# A minibinder against a bacterial phage tail protein

The target was a phage tail protein from bacteria.

Target sequence: MALGLIVKTGRILTAKLLLGQAVDGITHCAIGDGDASFSDPQNPPAPDIGQTGLRNERARKRYYKRTFLKEDAEGALLVNGVRYLETGEETNTIGIFFRFDEAEANGITIREYGFFGGDVQYVQSVTGDLAMGGVFHQDTNPTGEVLHPGYLYEVKNIPDFNKISDTRVELVGIIKI

Starting binder: DLTEEEREEIEEYVEEALEIMEEVAEAARALGETNEVQIGEMEFEMENGDTLHIFYAIEISDDEIDLQILGLGIERN

Predicted starting complex, target first:
């Protein structure tokens, strides 16, 4: 089973960017607790290339850092057995960094996460927090107003991981062209 | 329904993954990137052409490192 997948809307986002459209790249990461197909907590289902969002999104957050990466045998970032470090050099590899802090997203069992880009928009009442790197919680936003969730670029289904209040969880989107 | 050869190969990759995770955690701690959990996946190509997926969490605190294997998946090819 493939546990991470660049989906159709992600390929569309890439095409929009190459066309020179005035949209942003990948800006948000969402986490979710999945649906009934996540029946085995240690063996997640494969993502669907046609999906446009998570099975059950619980929270999302804007990036805190976007930068080029380069391979380095002593790097502190690991992807598919390859170690990377951050670099100011222009490379064909970028990292997009998301962080759910100690007070954020607690009580969520993370079974899936995905990276969204393009035209992510929210109702005015919540945009200040998200623009400043705050987290949008599906359960705690009384208006629940995501005007445009953006284009799902990539989704990853993982075994159950519980977000608890004494930890800060880092999720990194890595794109190598 | 894993063969004995597949189980042995998987155990070797899990050991390799844990070694890599420890090295990454120490590198992150040396950079001052502590009090966080990194979640990720490693892929290994098995001898039969299948792909082994190892899902992990690396918890890095000020005075210790906690390495977890969250689960394993085999992609048959």
């Amino acid at each position: 089973m493939a546990l991470g997948l660049i989906v159709k809307t992600g390929r569309i986002l890439t095409a929009k960017l190459l066309l020179g459209q005035a949209v942003d790249g990948i800006t948000h990461c969402a986490i979710g607790d999945g649906d009934a197909s996540f029946s085995d907590p240690q063996n997640p289902p494969a993502p669907d290339i046609g999906q446009t969002g998570l099975r059950n999104e619980r929270a999302r957050k804007r990036y805190y850092k976007r930068t080029f990466l380069k391979e380095d045998a002593e790097g502190a970032l690991l992807v598919n057995g390859v170690r990377y470090l951050e670099t100011g050099e222009e490379t064909n590899t970028i990292g997009i960094f998301f962080r759910f802090d100690e007070a954020e997203a607690n009580g969520i069992t993370i079974r899936e996460y995905g990276f969204f880009g393009g035209d992510v928009q929210y109702v005015q009442s919540v945009t200040g927090d998200l623009a400043m790197g705050g987290v949008f919680h599906q359960d705690t936003n009384p208006t629940g107003e995501v005007l445009h969730p953006g284009y799902l670029y990539e989704v990853k289904n993982i075994p159950d991981f519980n977000k608890i209040s004494d930890t800060r969880v880092e999720l990194v989107g890595i794109i190598k062209i | 329904d894993l063969t004995e050869e597949e189980r042995e190969e998987i155990e070797e990759y899990v050991e390799e993954a844990l070694e890599i995770m420890e090295e990454v955690a120490e590198a992150a701690r040396a950079l001052g990137e502590t009090n966080e959990v990194q979640i990720g996946e490693m892929e290994f190509e098995m001898e039969n052409g299948d792909t082994l997926h190892i899902f992990y969490a690396i918890e890095i605190s000020d005075d210790e490192i906690d390495l977890q294997i969250l689960g394993l998946g085999i992609e048959r090819n």

All structures and binding outcomes described here were predicted by computation, and none was measured.

## The first strand and the helix

The first mutant carried Ile39Leu in the binder's first strand, where isoleucine packed against the target's Phe161, Val169 and Leu171. Taken on its own, the mutation was predicted to be binding-neutral, and the starting design remained the current lead. Leucine met the same three residues, suggesting that this hydrophobic patch accepted either isomer.

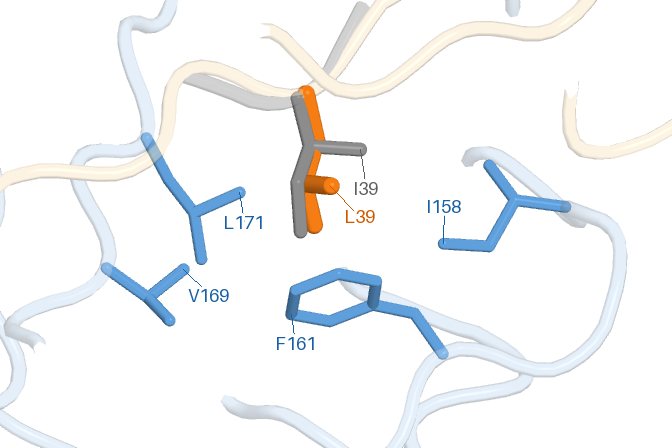
Ile39Leu beside the target's Phe161, Val169 and Leu171, with the old side chain gray, the new one orange and target residues blue. Dashes in these pictures mark polar contacts in a single prediction; the description keeps to bonds found in a majority of the models.

Val24Ala shortened a helix residue that rested on the target's Ala76, Leu78 and Arg83. As far as predicted binding went, it was beneficial, and the mutant became the current lead. Alanine retained Leu78 and Arg83, while the binder's Phe55 gained contact with the target's Pro44. The smaller side chain may have let the helix settle more comfortably.

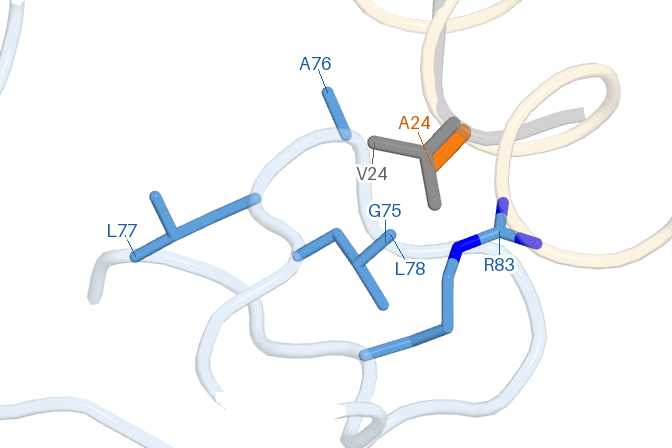
Val24Ala with the target's Ala76, Leu78 and Arg83.

## Across the sheet and its margins

Ala57Val enlarged a second-strand residue lying against the target's Phe161. When it was modeled, the complex was essentially unaffected, and alanine was retained. Valine touched the same ring but found no additional partner, and the binder's Phe55 lost its contact with Pro44.

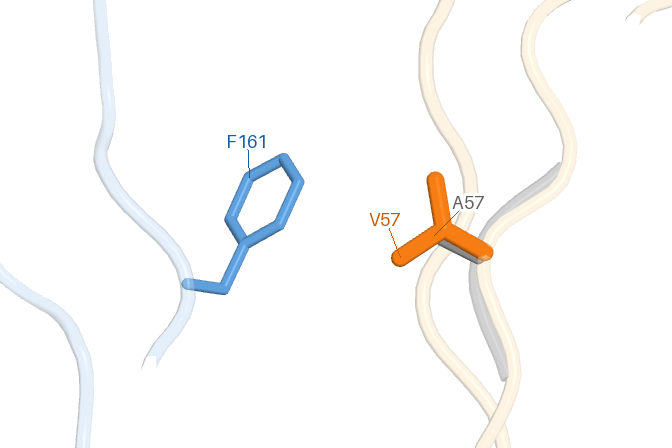
Ala57Val next to the target's Phe161.

In Glu23Asp + Glu59Asp + Leu72Tyr, the first glutamate had formed a salt bridge with the target's Arg83. Glu59 had only grazed the target's Thr167, and Leu72 its Gln42 and Asn43. Together, the mutations appeared neutral for predicted binding and were set aside. Asp23 preserved the bridge, Asp59 had no stable partner and Tyr72 merely brushed Gln42, so little had changed chemically.

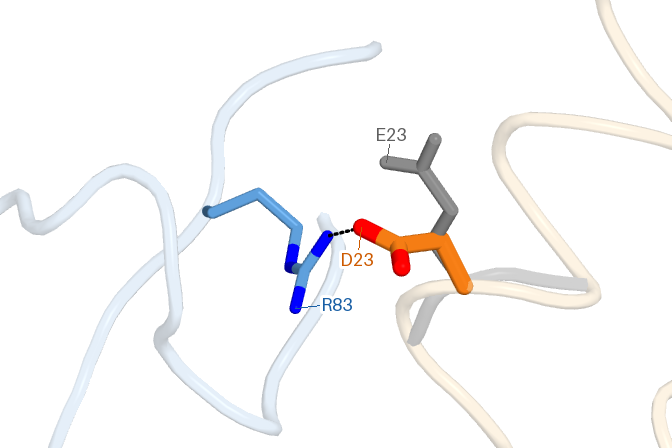
Glu23Asp facing the target's Arg83.

Asn35His replaced a first-strand residue that made backbone hydrogen bonds with the target's Arg168. For predicted binding it was neutral, and the current lead stood. Histidine had only marginal contact with the target's Glu102 and Arg168, but the binder's Val37 gained packing on Val169, perhaps offsetting the lost bonds.

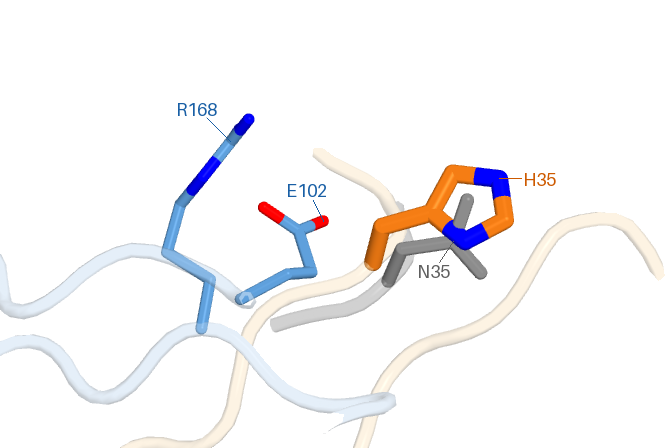
Asn35His near the target's Glu102 and Arg168.

Ile39Leu + His53Tyr combined the earlier isomer swap with a second-strand mutation. In the current lead, Ile39 touched the target's Phe161 and Leu171, and His53 had no persistent partner. When the pair was modeled, the complex was stabilized, and both were carried forward.

Tyr53 lay against the target's Met1, Ala2 and Leu3 and hydrogen-bonded to the backbone of the first two. Leu39 added packing on Val169 and a backbone bond to Glu170, while the binder's Glu41 gained a salt bridge with the target's Lys156. Since Ile39Leu had been neutral in the starting design, tyrosine's longer reach was a plausible explanation, but it was never tested alone.

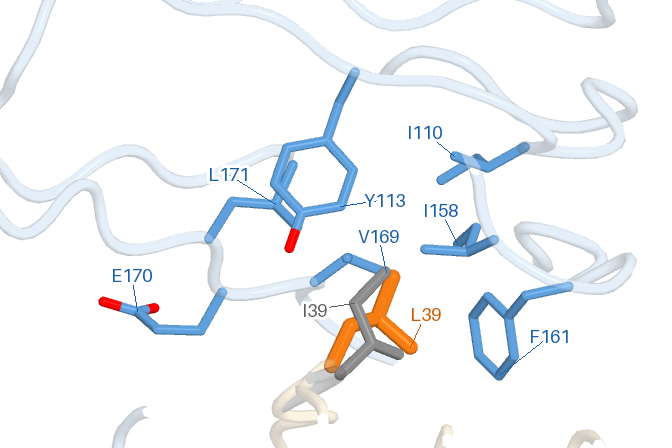
Ile39Leu among the target's Phe161, Val169, Glu170 and Leu171.

## The helix face and the neighboring strands

Ala27Tyr + Leu39Phe + Met42Ile altered three packing residues. Ala27 had touched the target's Ala76, Leu39 the Phe161 patch, and Met42 its Leu78 and Gly81. The combination was predicted to disfavor binding strongly and was dropped. No reliable bound arrangement emerged, so new contacts could not be assigned. Two added aromatic rings may have crowded the interface, although no single mutation could be blamed.

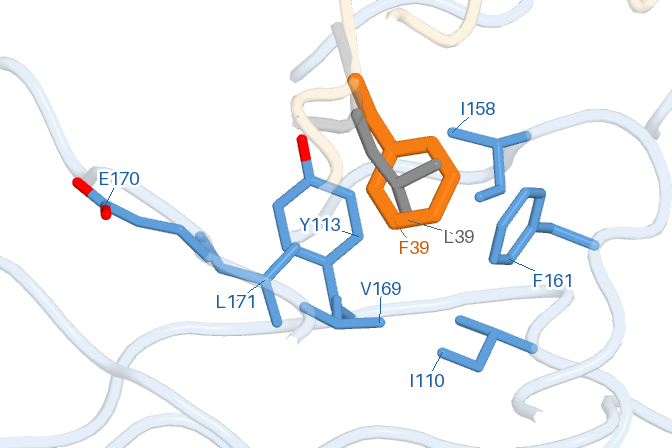
Leu39Phe with the target's Phe161, Val169 and Leu171.

Ala24Lys + Glu75Gln changed the alanine against the target's Leu78 and Arg83, and a third-strand glutamate that packed on its Met1 and bonded to that residue's backbone. For predicted binding, the pair was highly detrimental, and neither was kept. The model could not place this binder with confidence. A long, positive side chain beside Arg83 might have caused crowding and repulsion, consistent with the earlier preference for alanine over valine, but Gln75 could also have contributed.

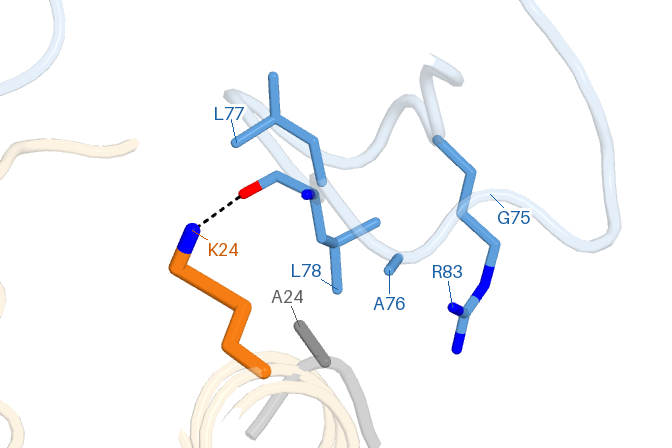
Ala24Lys beside the target's Leu78 and Arg83.

In Glu41Trp + Glu43Lys + Glu75Asp, Glu41 had supplied the salt bridge to the target's Lys156 and a backbone bond to its Asn80. Glu43 had lacked a steady partner, and Glu75 had held the target's Met1. The modeled complex was greatly destabilized, leaving the current lead in place. Trp41 only packed on Asn80, Lys43 found no partner, and Asp75 kept the Met1 contacts. Losing the interactions of Glu41 was a possible cause, though not an isolated one.

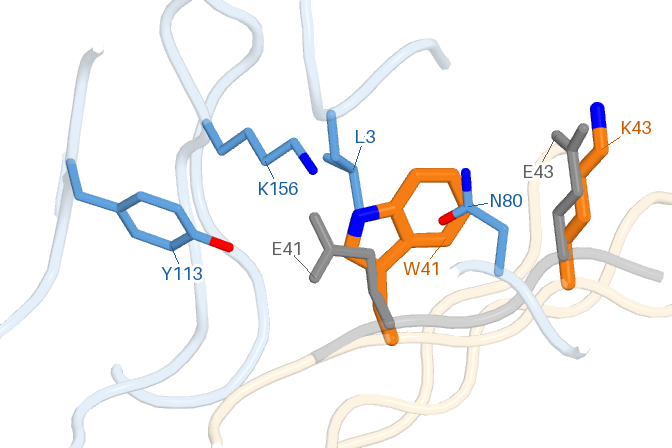
Glu41Trp + Glu43Lys with the target's Leu3, Asn80 and Lys156.

Gln38Asn + Tyr56Trp changed residues that scarcely reached the target's Glu170 and Leu78, respectively. The pair appeared binding-neutral in the prediction and was not adopted. Asn38 stayed peripheral, while Trp56 packed on Leu78. That gain may have been balanced elsewhere, as the binder's Glu41 and Tyr53 lost packing on the target's Lys156 and Ala2.

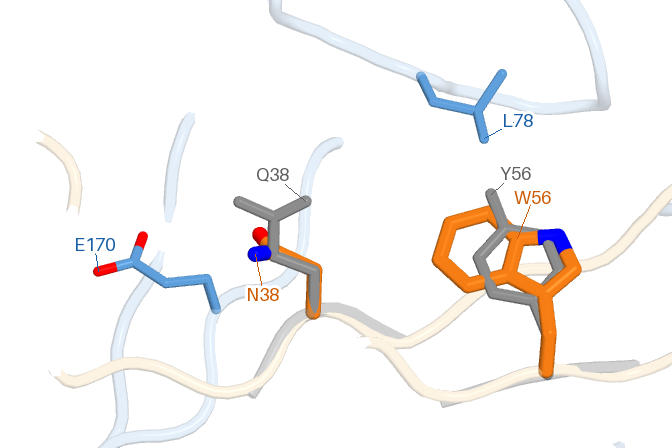
Gln38Asn + Tyr56Trp with the target's Glu170 and Leu78.

## Charged and hydrophobic neighbors of the sheet

Glu36Ile replaced a first-strand residue that formed a salt bridge with the target's Arg168 but also sat close to its negatively charged Glu170. As far as computed binding went, the mutation was beneficial, and it entered the current lead. Isoleucine packed against the target's Arg99, Arg168 and Glu170. Charged side chains have hydrocarbon stems, and covering these while removing a repulsion probably outweighed the lost bridge. Isoleucine is also well suited to strands.

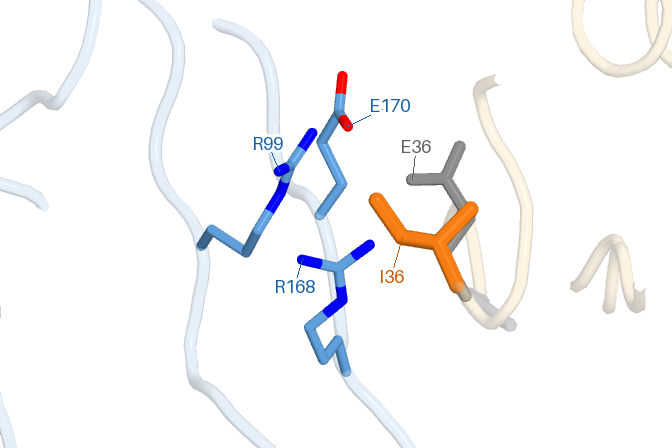
Glu36Ile among the target's Arg99, Arg168 and Glu170.

In Ile20Ala + Glu23Tyr + Glu41Lys, the helix residue Ile20 had packed on the target's Leu78, while the glutamates had paired with its Arg83 and Lys156, respectively. When the mutant was modeled, the complex was severely destabilized, and the mutations were discarded. Ala20 and Tyr23 hardly reached their former partners, and Lys41 made only a backbone bond with the target's Asn80. Both salt bridges were gone and a positive charge had been placed near Lys156, which together may have explained the decline.

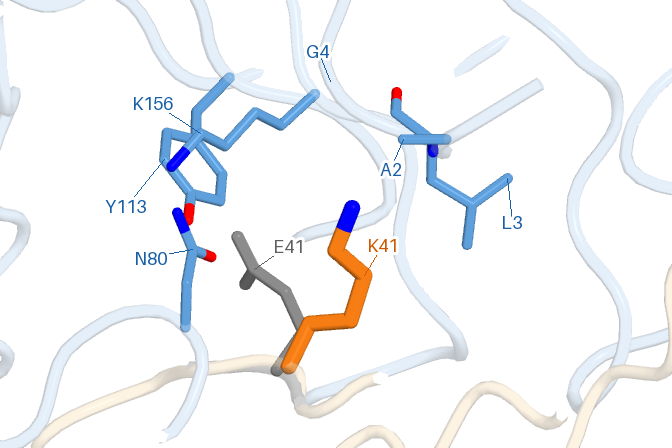
Glu41Lys near the target's Leu3, Asn80 and Lys156.

Ile20Val + Phe55Leu trimmed two hydrophobic residues. Ile20 had touched the target's Leu78, and Phe55 had spanned its Leu3, Pro44, Ile158 and Pro159. The pair was predicted to disfavor binding markedly and was not retained. Val20 still met Leu78, and Leu55 lost only Pro44. A flat ring may have filled this site better, but the modest contact changes did not explain so large an effect.

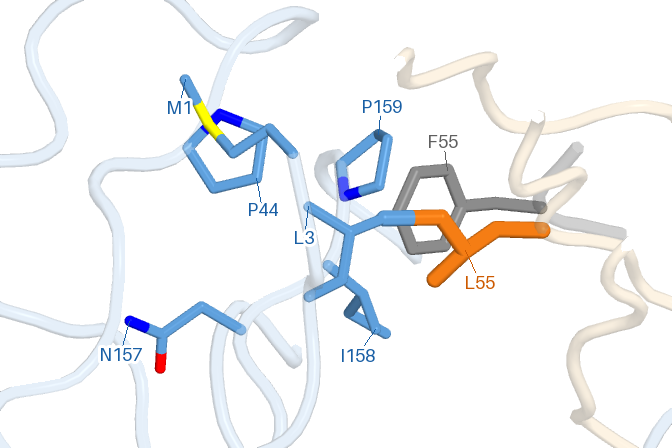
Phe55Leu with the target's Leu3, Pro44, Ile158 and Pro159.

## Polar groups at the rim

In Glu9Asp + Val37Thr + Gly73Gln, Glu9 had made no lasting target contact, and Gly73 had just skimmed the target's Asn43. Val37 had packed on the target's Phe161, Thr167 and Val169 and paired with the backbone of Arg168 and Glu170. For predicted binding, the combination was beneficial, and it became the current lead.

Thr37, similar in shape to valine, kept Phe161 and the backbone pairing while adding hydrogen bonds to Thr167. Gln73 bonded to Asn43 and the backbone of the target's Pro44, and Asp9 remained unengaged. Either set of new polar contacts might have helped.

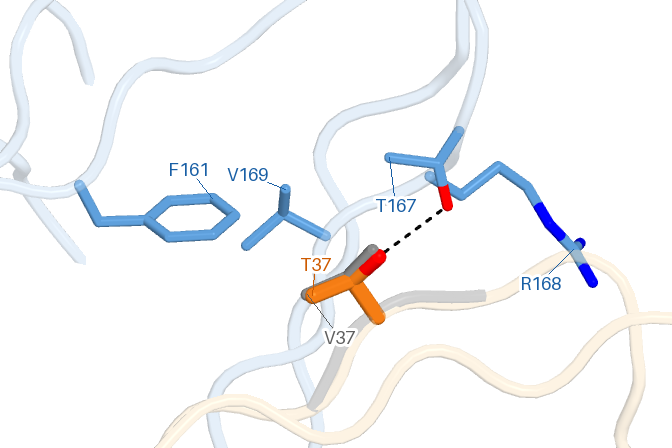
Val37Thr beside the target's Phe161, Thr167, Arg168 and Val169.

Ile20Lys + Gln38Ile + Glu59Lys replaced the isoleucine on the target's Leu78 and two residues in slight contact with its Glu170 and Thr167, respectively. The modeled complex was stabilized, and all three were kept. Lys59 formed a salt bridge with the target's Asp166 and packed on Thr167, while the binder's Asn35 and Leu39 regained backbone bonds to Arg168 and Glu170. Lys20 and Ile38 made little contact. Reversing the charge near Asp166 was an attractive but unisolated explanation, and packing by Ile20 was evidently dispensable in this combination.

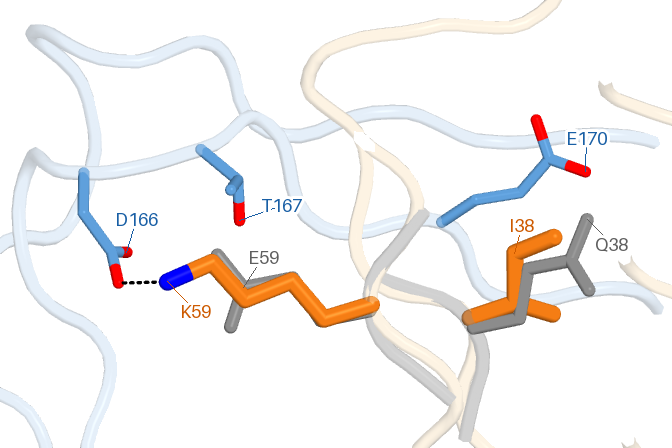
Gln38Ile + Glu59Lys with the target's Asp166, Thr167 and Glu170.

## The interface as a whole

This last mutant was the best design overall, with a confidently modeled interface and predicted binding far better than that of the starting binder.

Final binder: DLTEEEREDIEEYVEEALEKMEEAAEAARALGETNITILGEMEFEMENGDTLYIFYAIKISDDEIDLQILGLQIERN

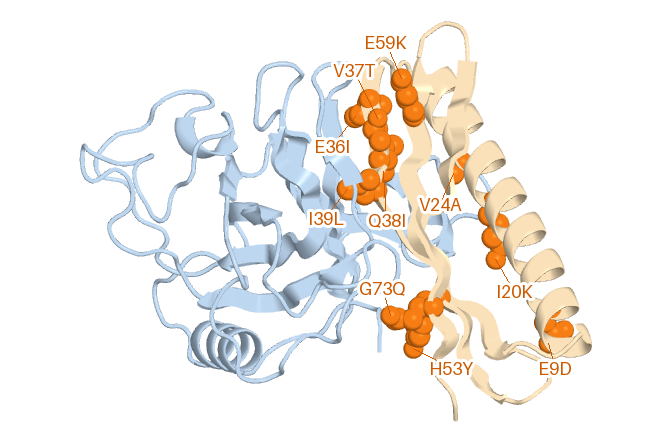
The final complex, with the target pale blue, the binder pale orange and side chains that differ from the start as orange spheres.

The predictions favored a first strand paired with the target's backbone at Arg168 and Glu170, with isoleucine at binder position 36 covering the charged side chains there. Around the target's Phe161, they accepted leucine or isoleucine at 39 and alanine or valine at 57, supported by Leu70. The best design also kept Phe55 on the target's Ile158 and Pro159, Met42 on its Leu78, and small residues at helix positions 24 and 27.

At the rim, the favored designs placed acids at binder positions 23 and 41 opposite the target's Arg83 and Lys156, and lysine at 59 opposite Asp166. Tyr53, Thr37 and Gln73 supplied hydrogen bonds to the target's amino terminus, Thr167 and Asn43, respectively, although each arrived with other mutations.

The predictions favored avoiding an acid at position 36. More tentatively, because the evidence came from combined mutations, they argued against bulk at 24 and 27, an aromatic ring at 39, a smaller residue at 55, and giving up the salt bridges from 23 and 41.